Client: What is the most distinctive residue at this site?

Consultant: A phenylalanine on a loop of the target, a bacterial coenzyme Q-binding protein COQ10 START domain-containing protein. It belongs to a hydrophobic patch bordered by charged side chains.

Client: These are the sequences.

Target: MAKVIREKKMAVSQEALFKTITEFEKYPDFLKEVVGAKVVGKRTPEKIRVQFEIEIVRKFIYILEFSIVSKNEITWKLIESDFFKKNEGKWVLNSNGTHETAVHYELEVGVVFLIPSWISNKLTEVNLPKMFDSFESRARELSQTEARN

Starting 65-residue minibinder: NEELRKDHERLKKWVYGVYLYYESVKRRNGEDPELVKRAKKEYEIAEVLLVLFARILEEAEEEEQ

A model of the two together, with the target as the first chain:
Amino acid sequence: MAKVIREKKMAVSQEALFKTITEFEKYPDFLKEVVGAKVVGKRTPEKIRVQFEIEIVRKFIYILEFSIVSKNEITWKLIESDFFKKNEGKWVLNSNGTHETAVHYELEVGVVFLIPSWISNKLTEVNLPKMFDSFESRARELSQTEARN
Amino acid sequence: NEELRKDHERLKKWVYGVYLYYESVKRRNGEDPELVKRAKKEYEIAEVLLVLFARILEEAEEEEQ
Repeated sequence: MAKVIREKKMAVSQEALFKTITEFEKYPDFLKEVVGAKVVGKRTPEKIRVQFEIEIVRKFIYILEFSIVSKNEITWKLIESDFFKKNEGKWVLNSNGTHETAVHYELEVGVVFLIPSWISNKLTEVNLPKMFDSFESRARELSQTEARN
Repeated sequence: NEELRKDHERLKKWVYGVYLYYESVKRRNGEDPELVKRAKKEYEIAEVLLVLFARILEEAEEEEQ
């Protein structure tokens, strides 16, 4: 079980980052291990269930329910998984000018069996920054496309 | 990256232990398919963790170049 809090100023607009975070079915386009993402079940603009498929050596499936609390806050919780025991957290976004967003990110994650904490801590320490870079890079691409128009 | 190499060796030993547990469950409980299925899943997750760590080590060693 790992719980992580991370804060970063990303050089992107809040609008572009929010769009990147909430285009859930596009996650396979920019997150390396995500091979599938589709909206499942009933949805509203504020609550969306997404079935993700990840593949490293083997494929695992999980469903997260996202709550879009506001343009400043997106949360999620685990509905079902054959891999995760817990997967929940949030994004908190605050604009710092038109091209910078202060990001507060919380994650609590664990797999279905007990693993040594040093393993989960090390993997989280290395992988979370890579995930952040991927979201920031994707959001920057969207901002550049919009600026050309 | 000497610390990462030591961590990788620790992880290999731990994964081998999970494998041995799974093999022992199969041998002793071959007629309990749910126990075997759970032990297999645990080993599969352990393998994933080993692959992820190997990628971390490989990237760290490339950055030393």

How do they fit together?

Consultant: Every structure and outcome here is a prediction from modelled complexes, not a measurement. The binder's first helix lies against the target's W118, I119 and K122 and reaches that phenylalanine, F113. Its second helix crosses the target's I56, F60, F83 and L123, with salt bridges along the edge.

Client: The first candidate combines R10Y, L11N and E47D. How does it fare?

Consultant: It ranks far below the starting design. Originally, the binder's R10 and L11 rest on the target's W118 and I119, while E47 pairs with the target's R58. The candidate has no reliable modelled placement, so its contacts are unknown. Polar asparagine may suit I119 poorly, but the blame cannot be assigned to one mutation.

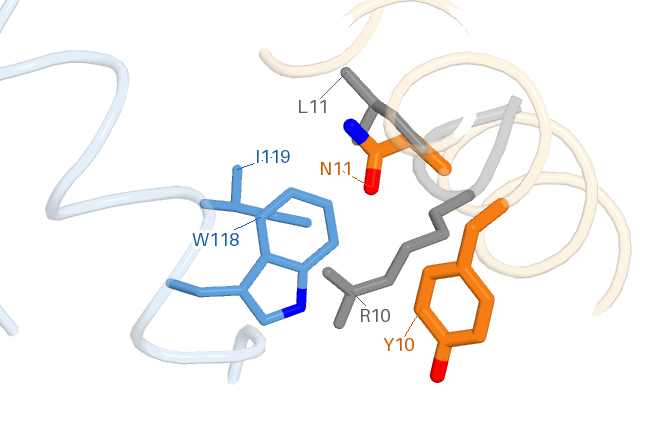
R10Y and L11N beside W118 and I119, with old side chains gray, new ones orange and target residues blue. Here and below, any dashes link polar atoms that lie close in one sampled model; the text goes by what most predictions agree on, which may be fewer bonds.

Client: What about V48T, in the second helix?

Consultant: That ranks higher and becomes the working design. Threonine has valine's branched shape, with a hydroxyl replacing a methyl, and touches the same target residues: I56, F60 and F83. Elsewhere, the binder's E3 gains a salt bridge to the target's K122 and R55 meets the target's I56, while L4 and L49 lose some packing. The helices may settle differently, though the contacts offer no clear explanation.

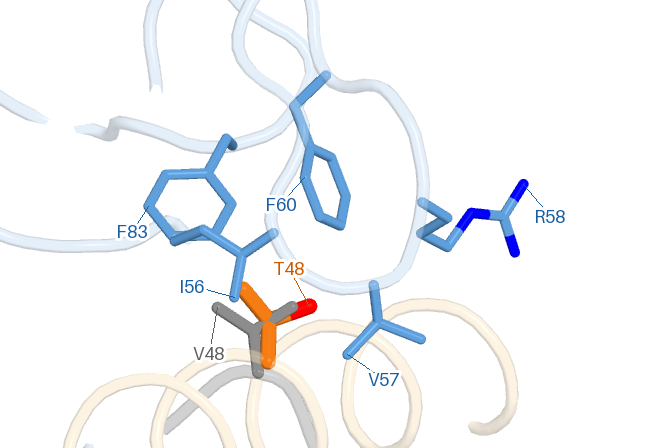
V48T among the target's I56, F60 and F83.

Client: And reversing a charge with E44K?

Consultant: It is predicted to be harmful. The binder's glutamate lies against the target's R58 and forms a salt bridge with it. Lysine keeps the packing but puts two positive charges together, so repulsion is the likely cause. The binder's I45 also loses touch with the target's F60. E44 stays.

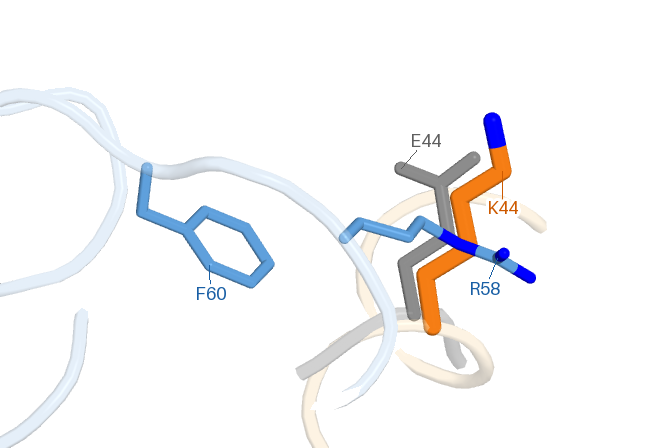
E44K near the target's R58 and F60.

Client: What does E42F do?

Consultant: It ranks about level, so it is not kept. Glutamate and phenylalanine both lie against the target's F113. The binder's K41 gains contact with that ring while W14 loses it, so the aromatic side chain may simply redistribute the packing.

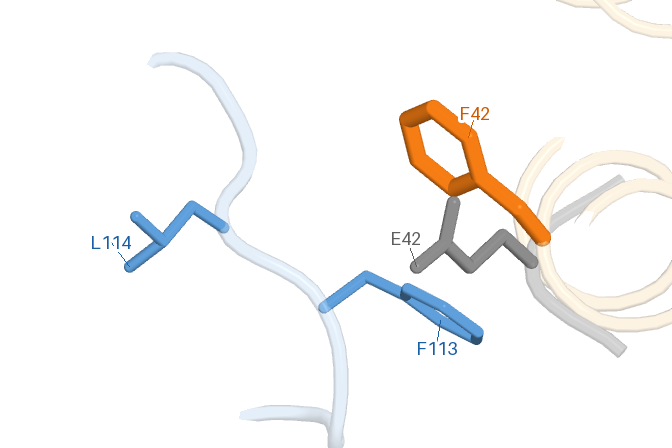
E42F beside the target's F113 and L114.

Client: How about D7A, in the first helix?

Consultant: That scores below the working design, which keeps D7. Aspartate rests on the target's W118 and pairs with its K122, whereas small, uncharged alanine hardly reaches either. The binder's E3 loses its bridge to K122 too, suggesting that this lysine benefits from an acidic partner.

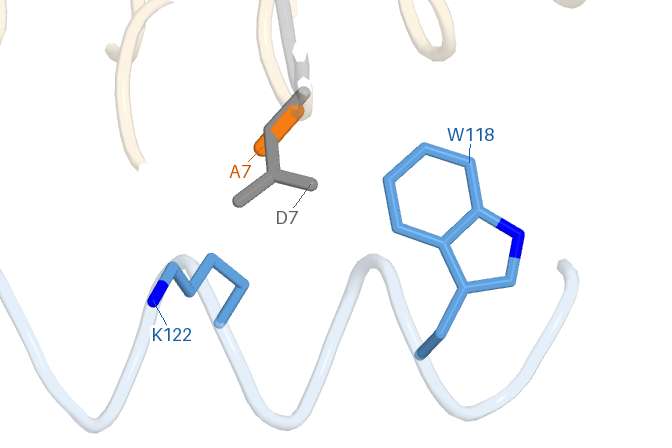
D7A near the target's W118 and K122.

Client: And L11M, one turn along?

Consultant: A predicted gain, and it joins T48 in the working design. Leucine contacts the target's I119; methionine keeps that contact and extends to W118. Its longer, flexible side chain plausibly follows this hydrophobic surface more closely.

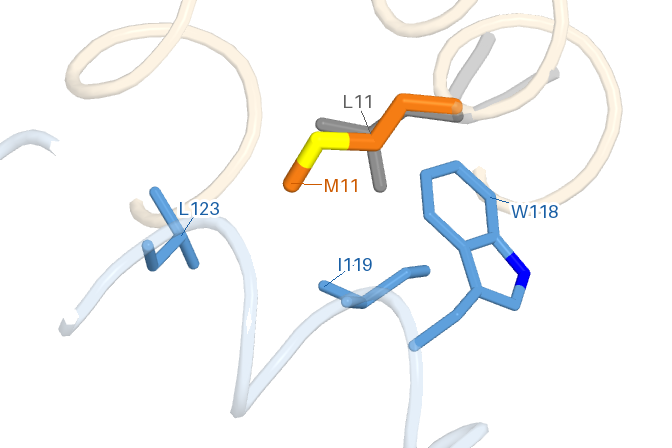
L11M with the target's W118, I119 and L123.

Client: Where does K41H rank?

Consultant: Roughly alongside the working design, so K41 remains. Here the lysine only grazes the target's F60 and D82. Histidine sits against both and hydrogen-bonds to the backbone of D82. Those additions bring no predicted benefit, perhaps because water competes well for contacts at the rim.

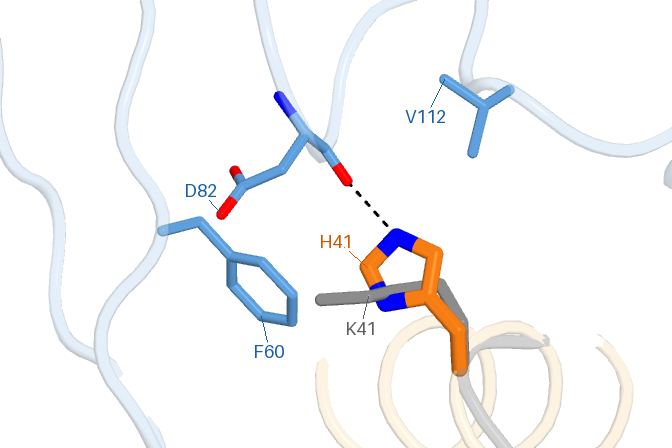
K41H near the target's F60, D82 and V112.

Client: What happens with E44Q, E47T and E59L together?

Consultant: The result is a poorer predicted binder and is set aside. The binder's E44 and E47 pair with the target's R58, and E59 with its K32 and K130. All those salt bridges disappear: glutamine still leans on R58, threonine scarcely reaches it, and leucine just brushes K130. The binder's I56 also leaves the target's N127. Lost charge pairing is a reasonable explanation, but the individual costs cannot be separated.

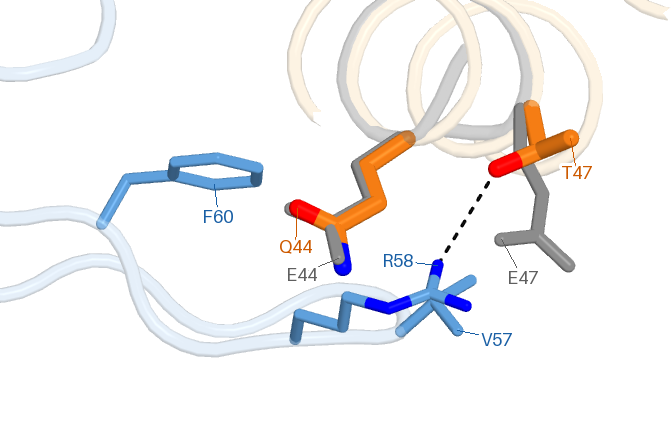
E44Q and E47T beside the target's V57, R58 and F60.

Client: What about E42M?

Consultant: It is predicted to be harmless but no help, and E42 stays. Methionine lies on the target's F113 just as glutamate does. Since acidic, aromatic and flexible nonpolar side chains all rank alike, this contact appears undemanding about chemistry.

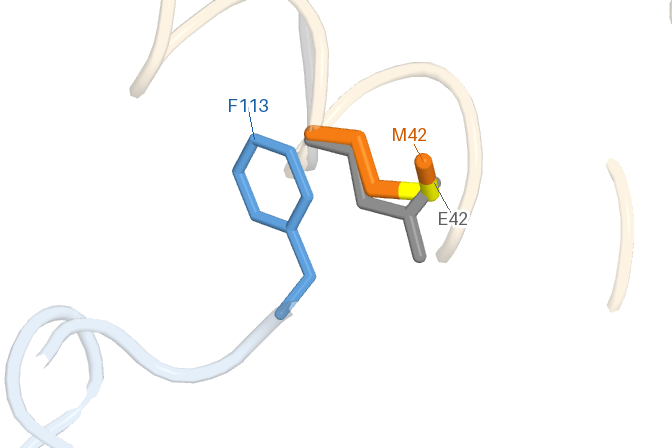
E42M beside the target's F113.

Client: How do I45V, V51A and F53L fare together?

Consultant: They score above the working design, and all three are carried forward. Each side chain shrinks. V45 retains isoleucine's contacts with the target's F60, F83, V111 and F113. A51 largely withdraws from the target's I56 and V57, and L53 keeps the target's L123 but releases K122.

Meanwhile, the binder's E47, L49 and I56 gain packing on the target's V57, V111 and K130 respectively, and D7 leaves W118. Less bulk may let the second helix seat better, although no single mutation can take the credit.

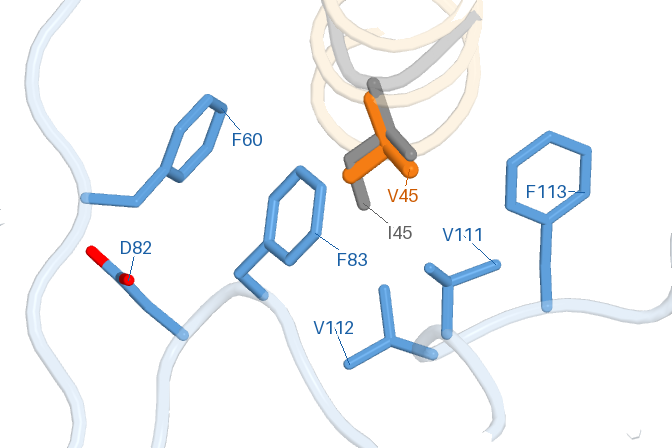
I45V among the target's F60, F83, V111 and F113.

Client: And V45I, T48A and L53F?

Consultant: That combination ranks lower and is dropped. Isoleucine touches the same target residues as valine, and phenylalanine regains K122 alongside L123. Alanine keeps the target's I56 and F60 but loses threonine's contact with F83. Among other shifts, the binder's E47 and L49 give up their new packing on V57 and V111. The restored bulk, the smaller residue at 48, or both could be responsible.

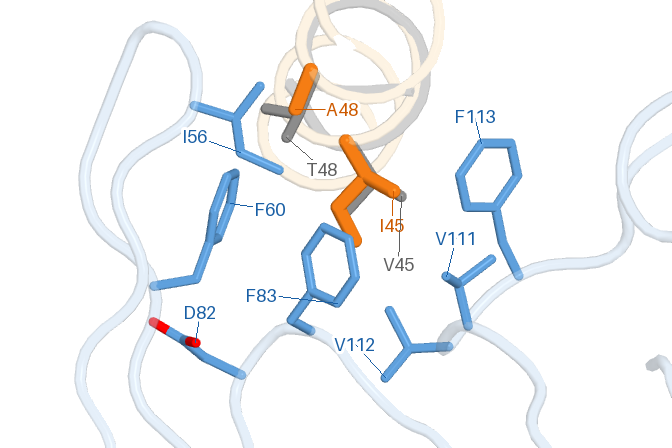
V45I and T48A with the target's I56, F60, F83, V111 and F113.

Client: What is the prediction for A46L?

Consultant: A large loss, so A46 stays. Alanine only skims the target's F113. Leucine presses against it, and the binder's W14 loses contact with that ring. Crowding is a plausible cause. W14 also leaves F113 in E42F with no change in rank, so that lost contact alone is unlikely to explain it.

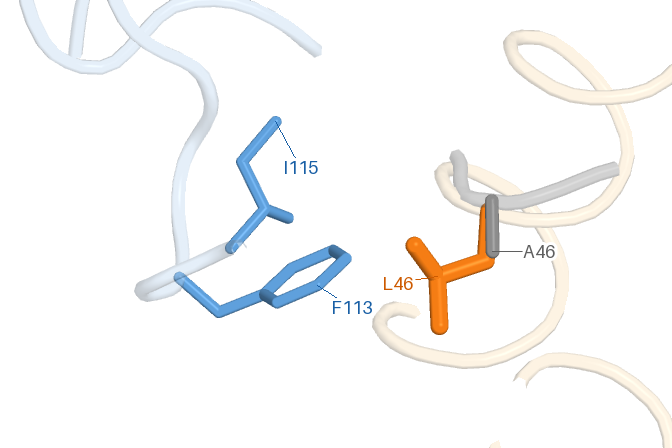
A46L beside the target's F113 and I115.

Client: And A46S?

Consultant: It scores about the same as the working design and is not adopted. Like alanine, serine hardly meets the target's F113, while the binder's K41 picks up a salt bridge to the target's D82. Taken with leucine's result, this suggests size matters more than polarity at 46.

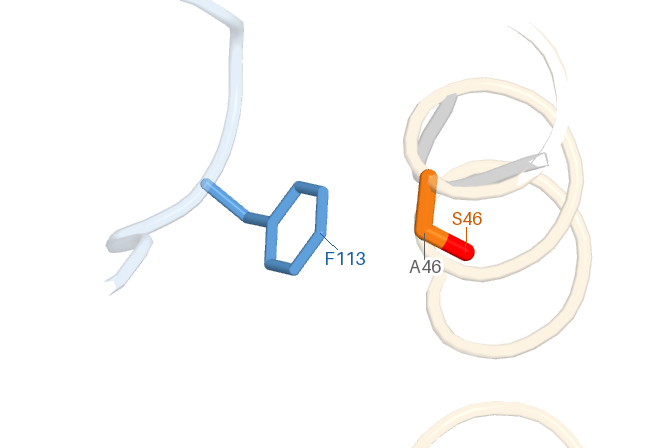
A46S near the target's F113.

Client: How does L49Y do?

Consultant: It is a much poorer predicted binder, and L49 is retained. Leucine sits against the target's V111 and L123. Tyrosine adds F83, I115 and I119, but the binder's V45 comes away from the target's F60. The bigger ring may wedge the surfaces apart or bury its hydroxyl without a partner. Touching more residues need not mean fitting better.

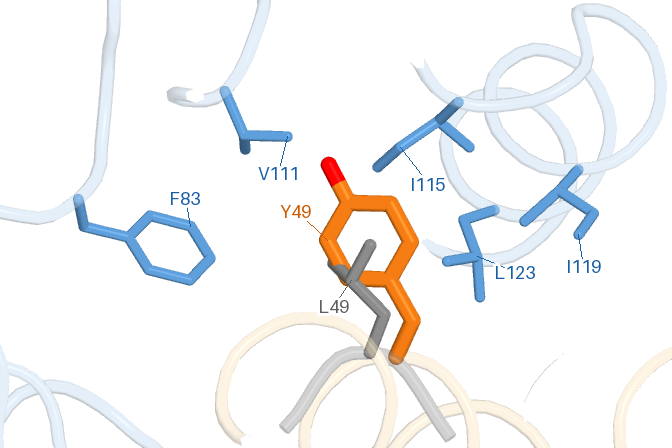
L49Y among the target's F83, V111, I115, I119 and L123.

Client: What about E44W?

Consultant: Its rank is essentially unchanged, so E44 remains. Tryptophan gives up the salt bridge but still lies against the target's R58, as aromatic rings often do with arginine. Either that packing compensates or the bridge contributes little. Both readings fit the idea that lysine's predicted loss comes from its positive charge.

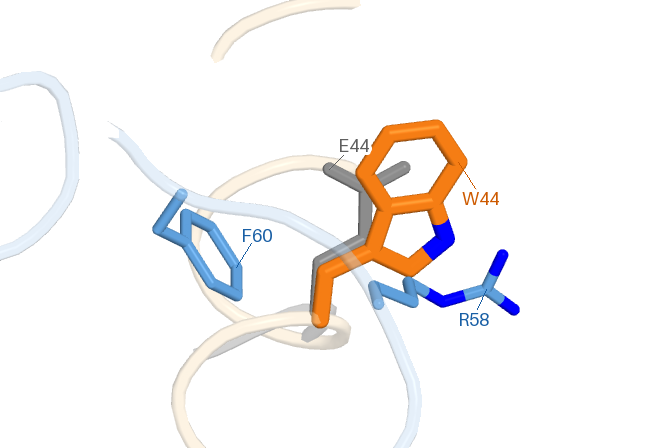
E44W beside the target's R58 and F60.

Client: And E47W?

Consultant: It is predicted to be neutral and is not carried forward. Tryptophan preserves glutamate's packing on the target's V57 but loses the bridge to R58. The binder's E44 and T48 also lose packing on R58 and F60 respectively. This salt bridge seems dispensable while the neighboring glutamate is present.

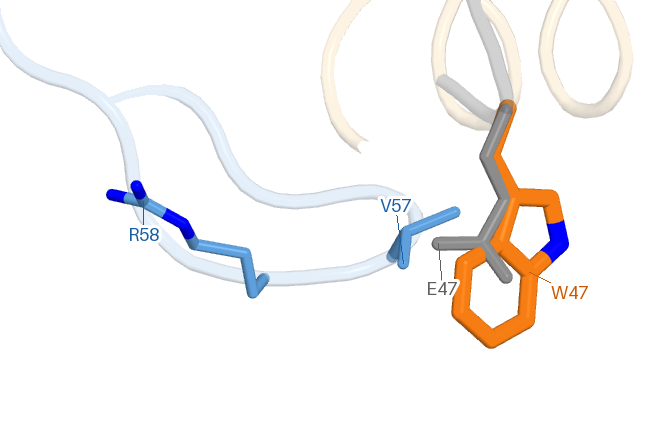
E47W near the target's V57 and R58.

Client: What comes of V45Y, L49Y and R55D?

Consultant: They rank far lower and are discarded. In the working design, V45 and L49 occupy the hydrophobic patch. The binder's R55 pairs with the target's E33 and lies against its I56 and K32, despite the lysine's like charge. No dependable complex is predicted for this candidate, so new contacts cannot be described. L49Y alone gives a large predicted loss, which leaves the effects of the other two unknown.

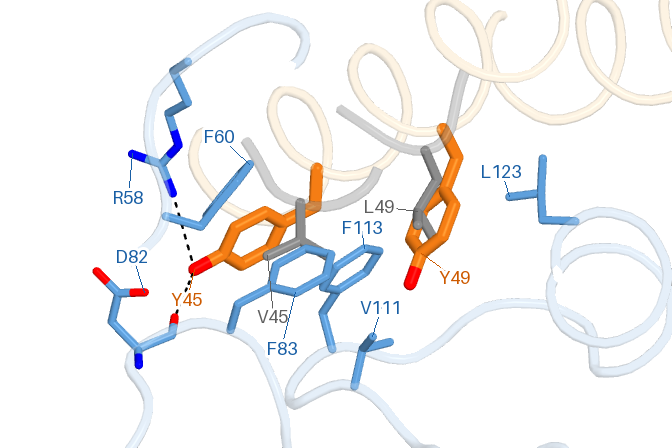
V45Y and L49Y with the target's F60, F83, V111, F113 and L123.

Client: Which design is best overall?

Consultant: The one carrying L11M, I45V, V48T, V51A and F53L. It ranks far above the start, and its interface is modelled with confidence.

Final sequence: NEELRKDHERMKKWVYGVYLYYESVKRRNGEDPELVKRAKKEYEVAETLLALLARILEEAEEEEQ

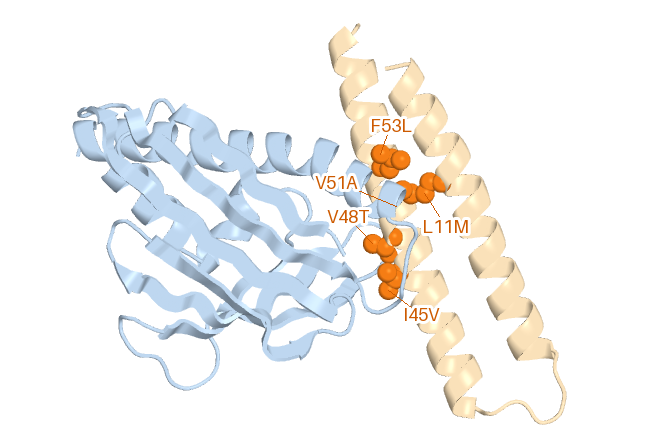
The final complex, with the target pale blue, the binder pale orange and side chains that differ from the start as orange spheres.

Client: So what does this target want from a binder?

Consultant: The predictions favor a compact, mostly hydrophobic face on the second helix. The binder's V45, T48, L49, L52 and L53 cover the target's I56, F60, F83, V111, F113 and L123. Threonine is preferred to valine at 48, and the smaller residues at 45, 51 and 53 are supported as a group. On the first helix, methionine is favored at 11, against the target's I119. The binder's W14 spans the target's F113, I115, P116 and I119, though it is never varied.

Around the edge, the predictions favor an acid at binder position 7, facing the target's K122. The binder's R55 and E59 also form salt bridges, but their individual worth is untested. Positions 41, 42, 44 and 47 accept some substitutions without a predicted gain.

They argue against a positive charge at 44, removing the acids at 44, 47 and 59 together, and extra bulk near the center. Position 46 does best small, as alanine or serine, and 49 as leucine rather than tyrosine.